A nanobody against an actinomycete DUF6194 domain-containing protein

The nanobody covers a surface of this DUF6194 domain-containing protein that is built mostly from loops, with contributions from strands and a little helix. Aromatic side chains are plentiful there, mixed with prolines, alanines and polar groups.

Target sequence: MPDDDPQPPADAPAEAPDDAPDDAPDNAPGGALGVDDVLHHASLLPGVVVETAAEGSDAPAAAWGDSFVTYDPDGTADRSRWQPFATVVTSDYPGFDESSRLDRPGVFRVNLGVGRELFAELLGYPPAAAAEHAGEVDPATSDVWLPHPAYAAQGWVAVVRPGARTGERLRRLLEQTHARAAARYRRG

Starting nanobody: QWQLVESGGGLVQAGGSLRLSCTASGFTFSDKDMGWYRQTAGNEREWVALIKTDGNTFYADSVKGRFTISRDNAKNTVYLQMNSLKPEDTAVYYCTAGNSVPHPIIGIKYWGQGTPVTVSS

Predicted structure:
Amino acid sequence: MPDDDPQPPADAPAEAPDDAPDDAPDNAPGGALGVDDVLHHASLLPGVVVETAAEGSDAPAAAWGDSFVTYDPDGTADRSRWQPFATVVTSDYPGFDESSRLDRPGVFRVNLGVGRELFAELLGYPPAAAAEHAGEVDPATSDVWLPHPAYAAQGWVAVVRPGARTGERLRRLLEQTHARAAARYRRG
Amino acid sequence: QWQLVESGGGLVQAGGSLRLSCTASGFTFSDKDMGWYRQTAGNEREWVALIKTDGNTFYADSVKGRFTISRDNAKNTVYLQMNSLKPEDTAVYYCTAGNSVPHPIIGIKYWGQGTPVTVSS
Repeated sequence: MPDDDPQPPADAPAEAPDDAPDDAPDNAPGGALGVDDVLHHASLLPGVVVETAAEGSDAPAAAWGDSFVTYDPDGTADRSRWQPFATVVTSDYPGFDESSRLDRPGVFRVNLGVGRELFAELLGYPPAAAAEHAGEVDPATSDVWLPHPAYAAQGWVAVVRPGARTGERLRRLLEQTHARAAARYRRG
Repeated sequence: QWQLVESGGGLVQAGGSLRLSCTASGFTFSDKDMGWYRQTAGNEREWVALIKTDGNTFYADSVKGRFTISRDNAKNTVYLQMNSLKPEDTAVYYCTAGNSVPHPIIGIKYWGQGTPVTVSS
């Protein structure tokens, strides 16, 4: 059994091991997804390009390990129109995006630009109300749908360590955001 | 074609201030996130600050509280006010413009030529 210590307040000296020890299996909901599972599912969608920032790419070292899912059916790599509809991030960006505490071993967050309607369906409020709802759920909580810590107002949702609670919906959302991205690409 | 032209760099004593400017042309300025990076000799470029199309700002921890990024869409110009400068702020500073994506680094499309800043001790 993990320790029986109660959850500490935000300013307590104790660790916050409520649902995330150093290993994923015991605290992960059954059916935990890895980064590769998420990226593989996305890569099967028509016209999708998955790019992972790594040593040897054009990406700066601070971005290594992060992945970007775009709709680029023509394979042009046109950076002027480049817009991911989903991302997978594996580390914190101090000063920008650090509230999910992604600098823990094996922890990652999937982010999806689902838009206004799906955002409200998932979270129960529109993107415009995101600031009013900030703090209702700890952004580091695994396997629950969250407003994106920095981009909720733009219709982005997130899930830390997706698993049994969120994994099936995540697959459907990847398909729905893909369809949205494809429709926008064809119009424009 | 497109341009990003930095100005305002130079030599300053530690504790001093400088204001960098970057004027853009050849693309729709108001549609781009604007930012600043810096580079010391022999090192990779380091993110400094970002101002998004909606006006929200973000800073690297090393400069937070000392540097302020701002933009003037009417002048196609982004600024970096640098206060309380330290010798370790010595670098070439690059203006950047990129598509608005939920990532502080990836999405940069345009880089300026850079403006050197030297902070003497």

Numbering runs sequentially along each chain and follows no antibody scheme. Every structure and outcome here comes from computation rather than measurement.

At the start, the binder's CDR3 lies against target residues including Phe68, Trp82, Tyr93, Tyr151 and Trp156. CDR2 meets target Phe96, Tyr151 and Gln154, and framework Trp47 also rests on that phenylalanine. Each candidate is made from the baseline, the best design so far, and compared with it.

1. For P102W, the predicted consequence is far worse binding. In the baseline, Pro102 of CDR3 sits against target Tyr151 and Trp156, whereas the mutant cannot be placed on the target with confidence. A compact proline ring suits aromatic faces, and tryptophan is probably too bulky here. The starting design remains the baseline.

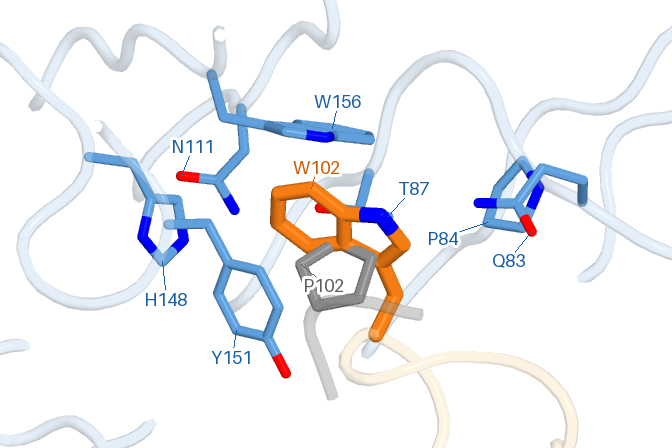
P102W laid onto the earlier design's pose, with the old side chain gray, the new one orange and target residues, including His148, Tyr151 and Trp156, blue. These views use one predicted model apiece and draw its polar contacts as dashes; only those that persist from model to model count as bonds in the text.

2. With S100N, the modelled association seems to improve. Ser100 in CDR3 hydrogen-bonds through its backbone to target Gln83, while Asn100 only grazes target Tyr151 and Trp156. Elsewhere, binder Asp33 gains a hydrogen bond to target Tyr151, and binder His103 settles against target Asp66, so the benefit may be indirect. S100N is carried forward.

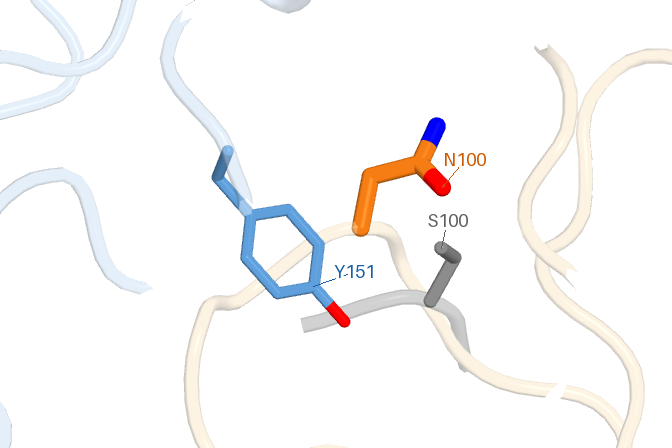
S100N beside target Tyr151.

3. After P102A, computed binding falls far below the baseline. Binder Pro102 nestles against target His148, Tyr151 and Trp156, and alanine leaves no reliable bound arrangement. Since a small replacement fails as a large one does, proline's shape or its restraint on the backbone probably matters. Proline stays.

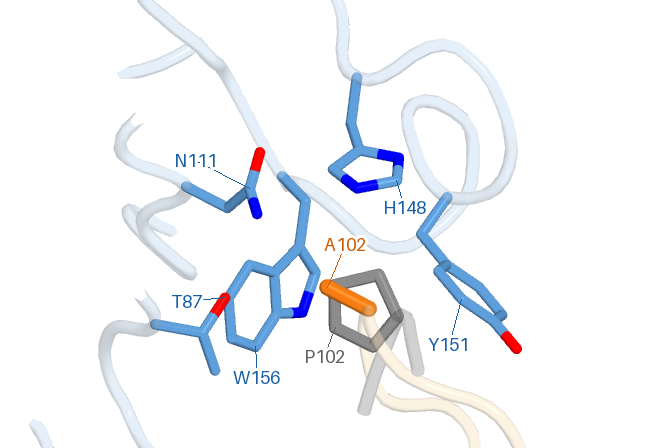
P102A among target Thr87, Asn111, His148, Tyr151 and Trp156.

4. Given N99L, affinity is expected to stay about the same. The backbone hydrogen bond from CDR3 Asn99 to target Gln83 gives way to a glancing contact, and binder Phe58 loses its packing against target Ala150. These contacts appear dispensable, but leucine brings no advantage and is not kept.

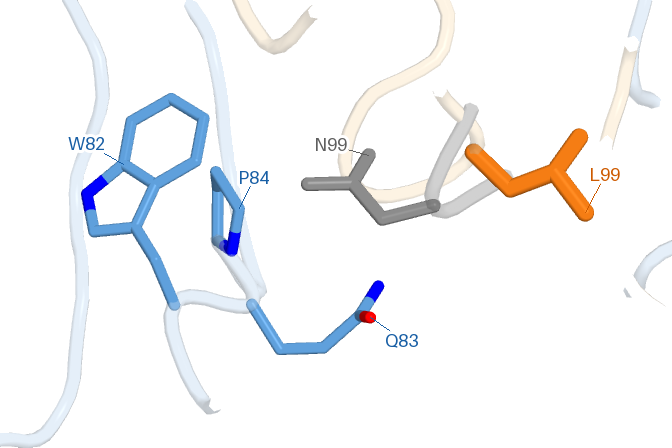
N99L with target Trp82, Gln83 and Pro84.

5. The predicted effect of L50I is worse binding. Leu50 in CDR2 rests on target Phe96, whereas isoleucine makes no lasting contact. Hydrogen bonds also disappear from binder Asp33 to target Tyr151, and from binder Lys52 to target Ala150 and Gln154. Branching nearer the backbone may spoil the fit and shift its neighbours. Leucine stays.

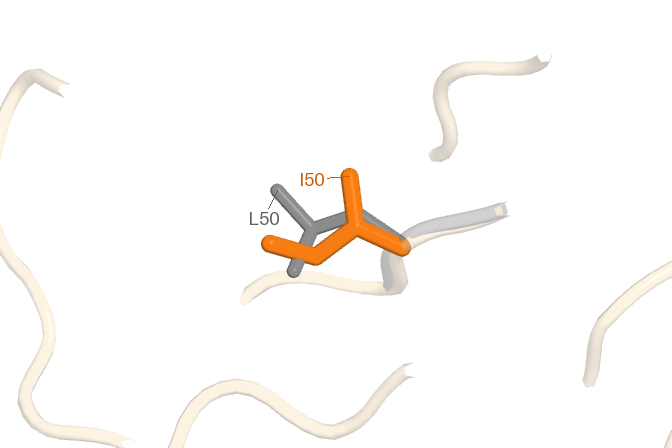
L50I with the old binder laid onto the new pose and no target residue near enough to draw.

6. With D33L, the modelled association seems to deteriorate. Asp33 in CDR1 hydrogen-bonds to target Tyr151, which leucine merely brushes. A hydrocarbon side chain cannot replace that bond, and new packing of binder Val101 against target Trp82 apparently does not compensate. The mutation is dropped.

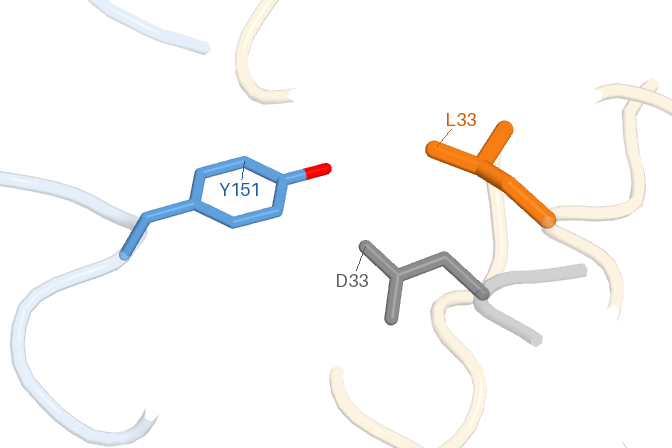
D33L beside target Tyr151.

7. Per the model, T53Y moves binding far downward from the baseline. Thr53 in CDR2 has only a light contact with target Gln154, yet tyrosine leaves the binder's placement uncertain. Losing so little contact does not explain the result, though the large ring may lack room. Threonine stays.

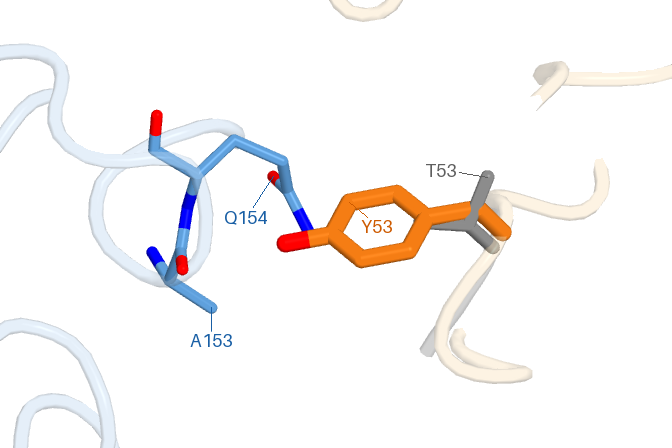
T53Y laid onto the earlier design's pose, near target Ala153 and Gln154.

8. In the case of P102N, predicted affinity decreases sharply. The binder proline's packing against target His148, Tyr151 and Trp156 gives way to a complex with no dependable geometry. A polar replacement thus joins the large and small ones, strengthening the inference that proline itself is needed. The baseline is unchanged.

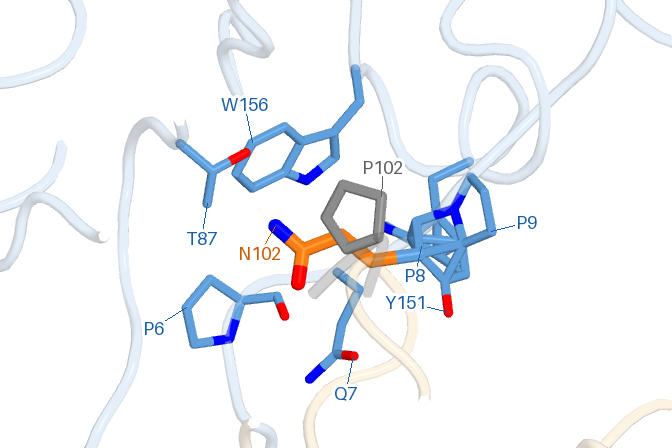
P102N with target residues including Pro6 to Pro9, Tyr151 and Trp156.

9. For G98K, the computed result is far better binding. Gly98 in CDR3 has no steady contact with the target, while lysine hydrogen-bonds to target Tyr151. Its long side chain plausibly carries a donor across a gap that glycine cannot span. G98K joins S100N in the baseline.

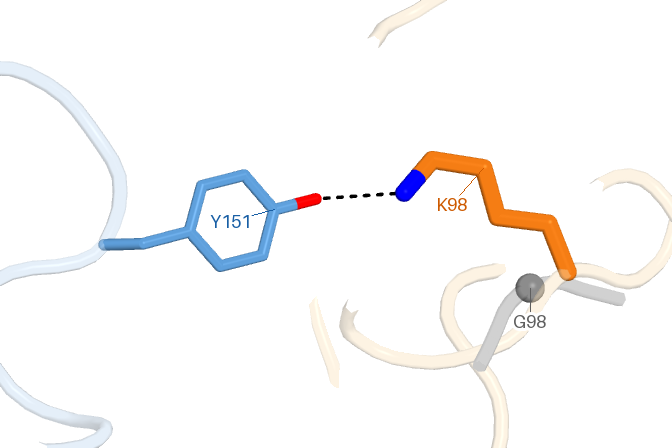
G98K beside target Tyr151.

10. With K32Y, the modelled association seems to hold. Neither lysine nor tyrosine at this CDR1 position engages the target consistently, which probably explains why exchanging a charge for a ring matters so little. The mutation is not kept.

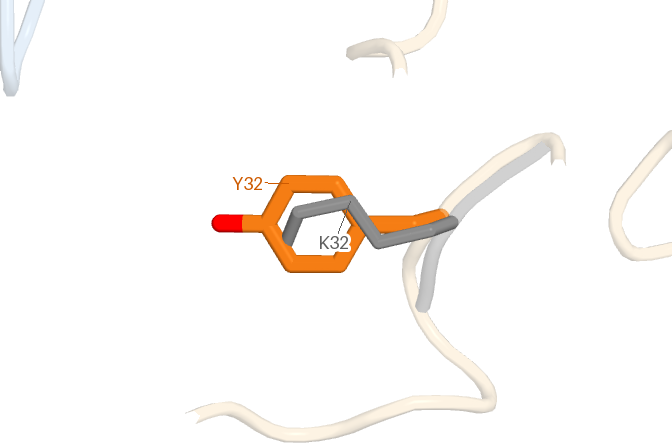
K32Y, with no target residue near enough to draw.

11. After N99P, computed binding stays roughly level with the baseline. Binder Asn99 now hydrogen-bonds to the backbone of target Trp82, and proline packs against that residue instead. Binder Val101 gains contacts with target Tyr151 and Trp156, and binder Ile105 with target Ala63. Binder Asp61 is no longer close to the like charge of target Glu98, but binder Lys109 lets go of target Ser80. Gains and losses may cancel, and asparagine stays.

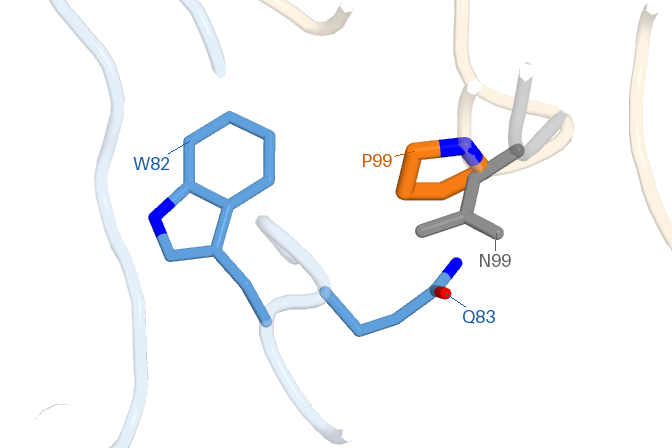
N99P with target Trp82 and Gln83.

12. Given D54F, affinity is expected to drop steeply. Asp54 in CDR2 hydrogen-bonds to target Gln154, and with phenylalanine no convincing complex emerges. The lost polar partner, the added bulk or both could be responsible. Aspartate stays.

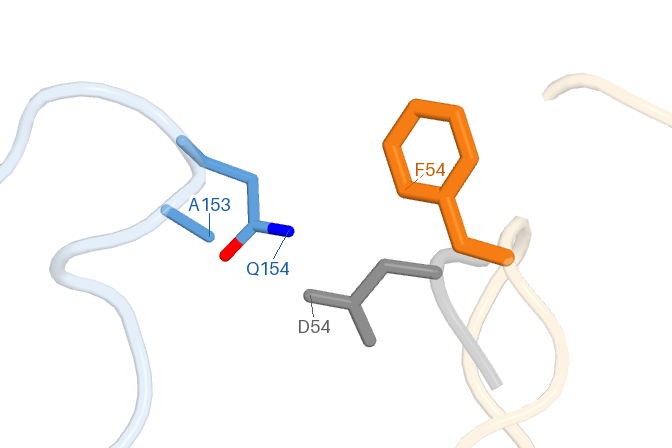
D54F near target Ala153 and Gln154.

13. The predicted consequence of D54S is far worse binding. The bond from binder Asp54 to target Gln154 again gives way to an uncertain placement. Serine is small and polar, so bulk alone cannot explain both replacements, and aspartate's reach or charge probably matters. The baseline stands.

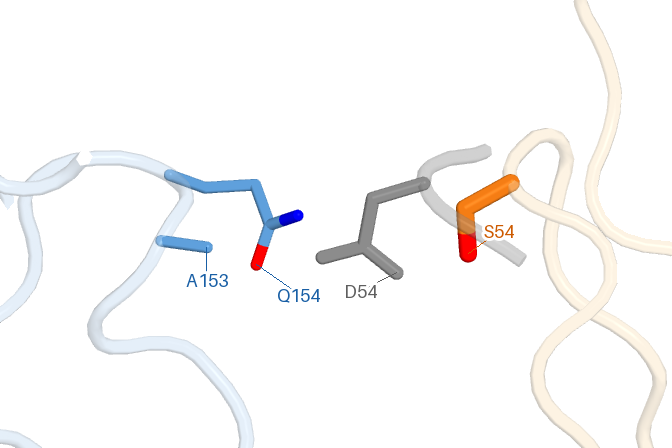
D54S near target Ala153 and Gln154.

14. With D33W, the modelled association seems to deteriorate greatly. Binder Asp33 both hydrogen-bonds to and packs against target Tyr151, while the mutant finds no trustworthy binding position. As with leucine, a hydrophobic surface appears a poor substitute for the carboxylate, and the indole may also crowd the site. The mutation is dropped.

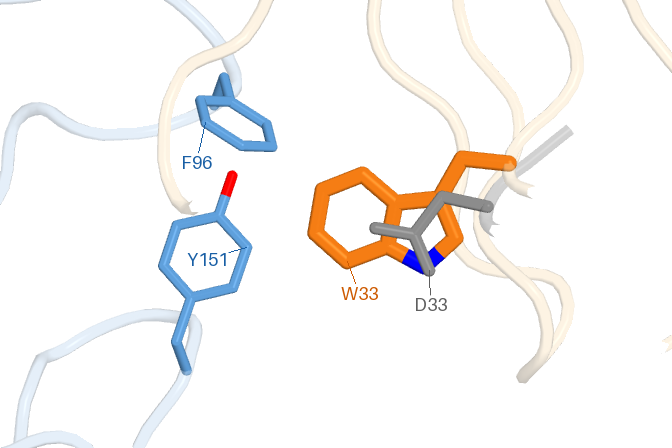
D33W with target Phe96 and Tyr151.

15. Per the model, K98V sends binding far below the baseline. Valine loses the hydrogen bond from binder Lys98 to target Tyr151 and, like glycine, makes no stable contact, which suggests that length and a donor are needed. Binder Lys109 also loses its bond to the backbone of target Ser80 and approaches the like charge of target Arg79. Lysine stays.

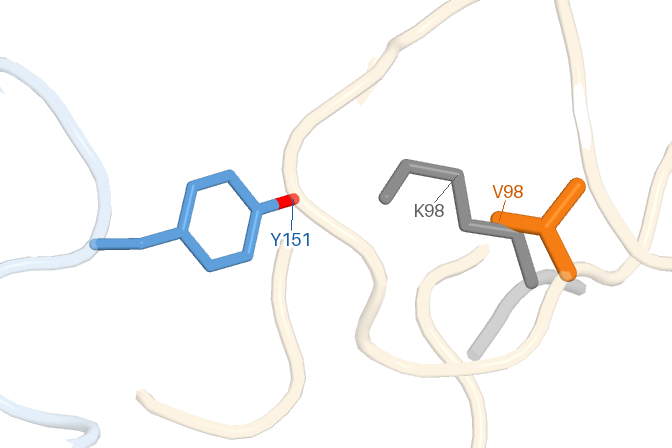
K98V beside target Tyr151.

16. In the case of K52I, predicted affinity increases. Lys52 in CDR2 hydrogen-bonds to target Gln154 and the backbone of target Ala150 while leaning on target Tyr151. Isoleucine keeps only the packing. Binder Thr53 now bonds to target Gln154, and binder Asn100 gains contacts with target Gln83 and Tyr151, although packing against target Ala62 and Ser80 is lost. A compact hydrophobic group may suit the tyrosine ring while neighbours supply the polar bonds. K52I is carried forward.

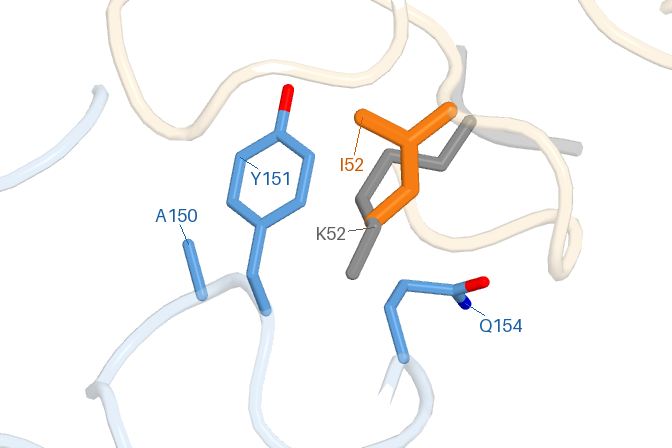
K52I with target Ala150, Tyr151 and Gln154.

17. For D33S, the computed result is worse binding. Binder Asp33 bonds to and rests against target Tyr151, which serine hardly reaches. Binder Asn100 also trades its packing on that tyrosine for a hydrogen bond to target Gln154. A short hydroxyl seems unable to replace the carboxylate, so aspartate stays.

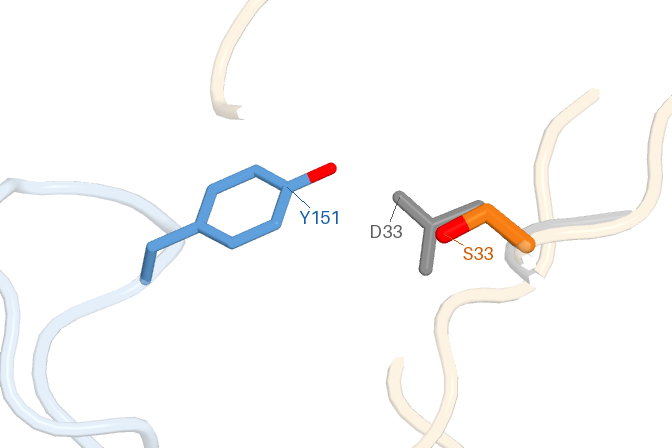
D33S beside target Tyr151.

The best design overall is K52I+G98K+S100N, with a confidently modelled interface and predicted binding far better than at the start.

Final nanobody: QWQLVESGGGLVQAGGSLRLSCTASGFTFSDKDMGWYRQTAGNEREWVALIITDGNTFYADSVKGRFTISRDNAKNTVYLQMNSLKPEDTAVYYCTAKNNVPHPIIGIKYWGQGTPVTVSS

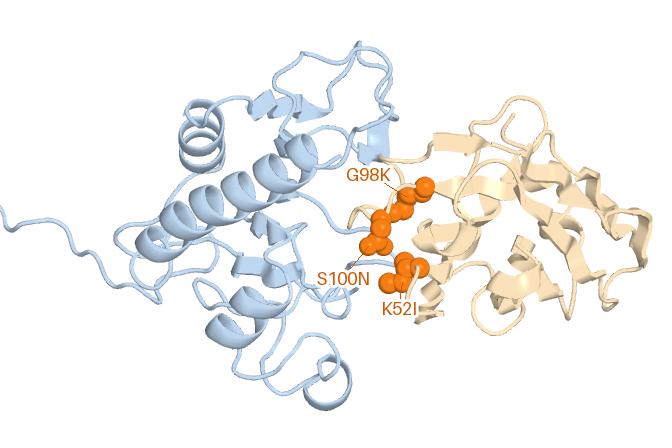
The final complex, with the target pale blue, the binder pale orange and the side chains of K52I+G98K+S100N as orange spheres.

The predictions favor a binder that surrounds target Tyr151 with both polar and nonpolar partners. On the binder, that means a carboxylate at 33, a long hydrogen-bond donor at 98, a hydrophobic side chain such as isoleucine at 52 and proline at 102. They also favor binder Asp54 facing target Gln154, binder Leu50 against target Phe96, and asparagine over serine at binder position 100.

Binder His103 through Ile106 cover the patch around target Phe68, Trp82 and Tyr93, but no candidate tests their importance. Binder positions 32 and 99 tolerate the replacements tried, without predicted gain.

The changes to avoid in the binder, on these predictions, are replacing Pro102, removing the carboxylate of Asp33 or Asp54, shortening Lys98, exchanging Leu50 for isoleucine and putting a large ring at position 53.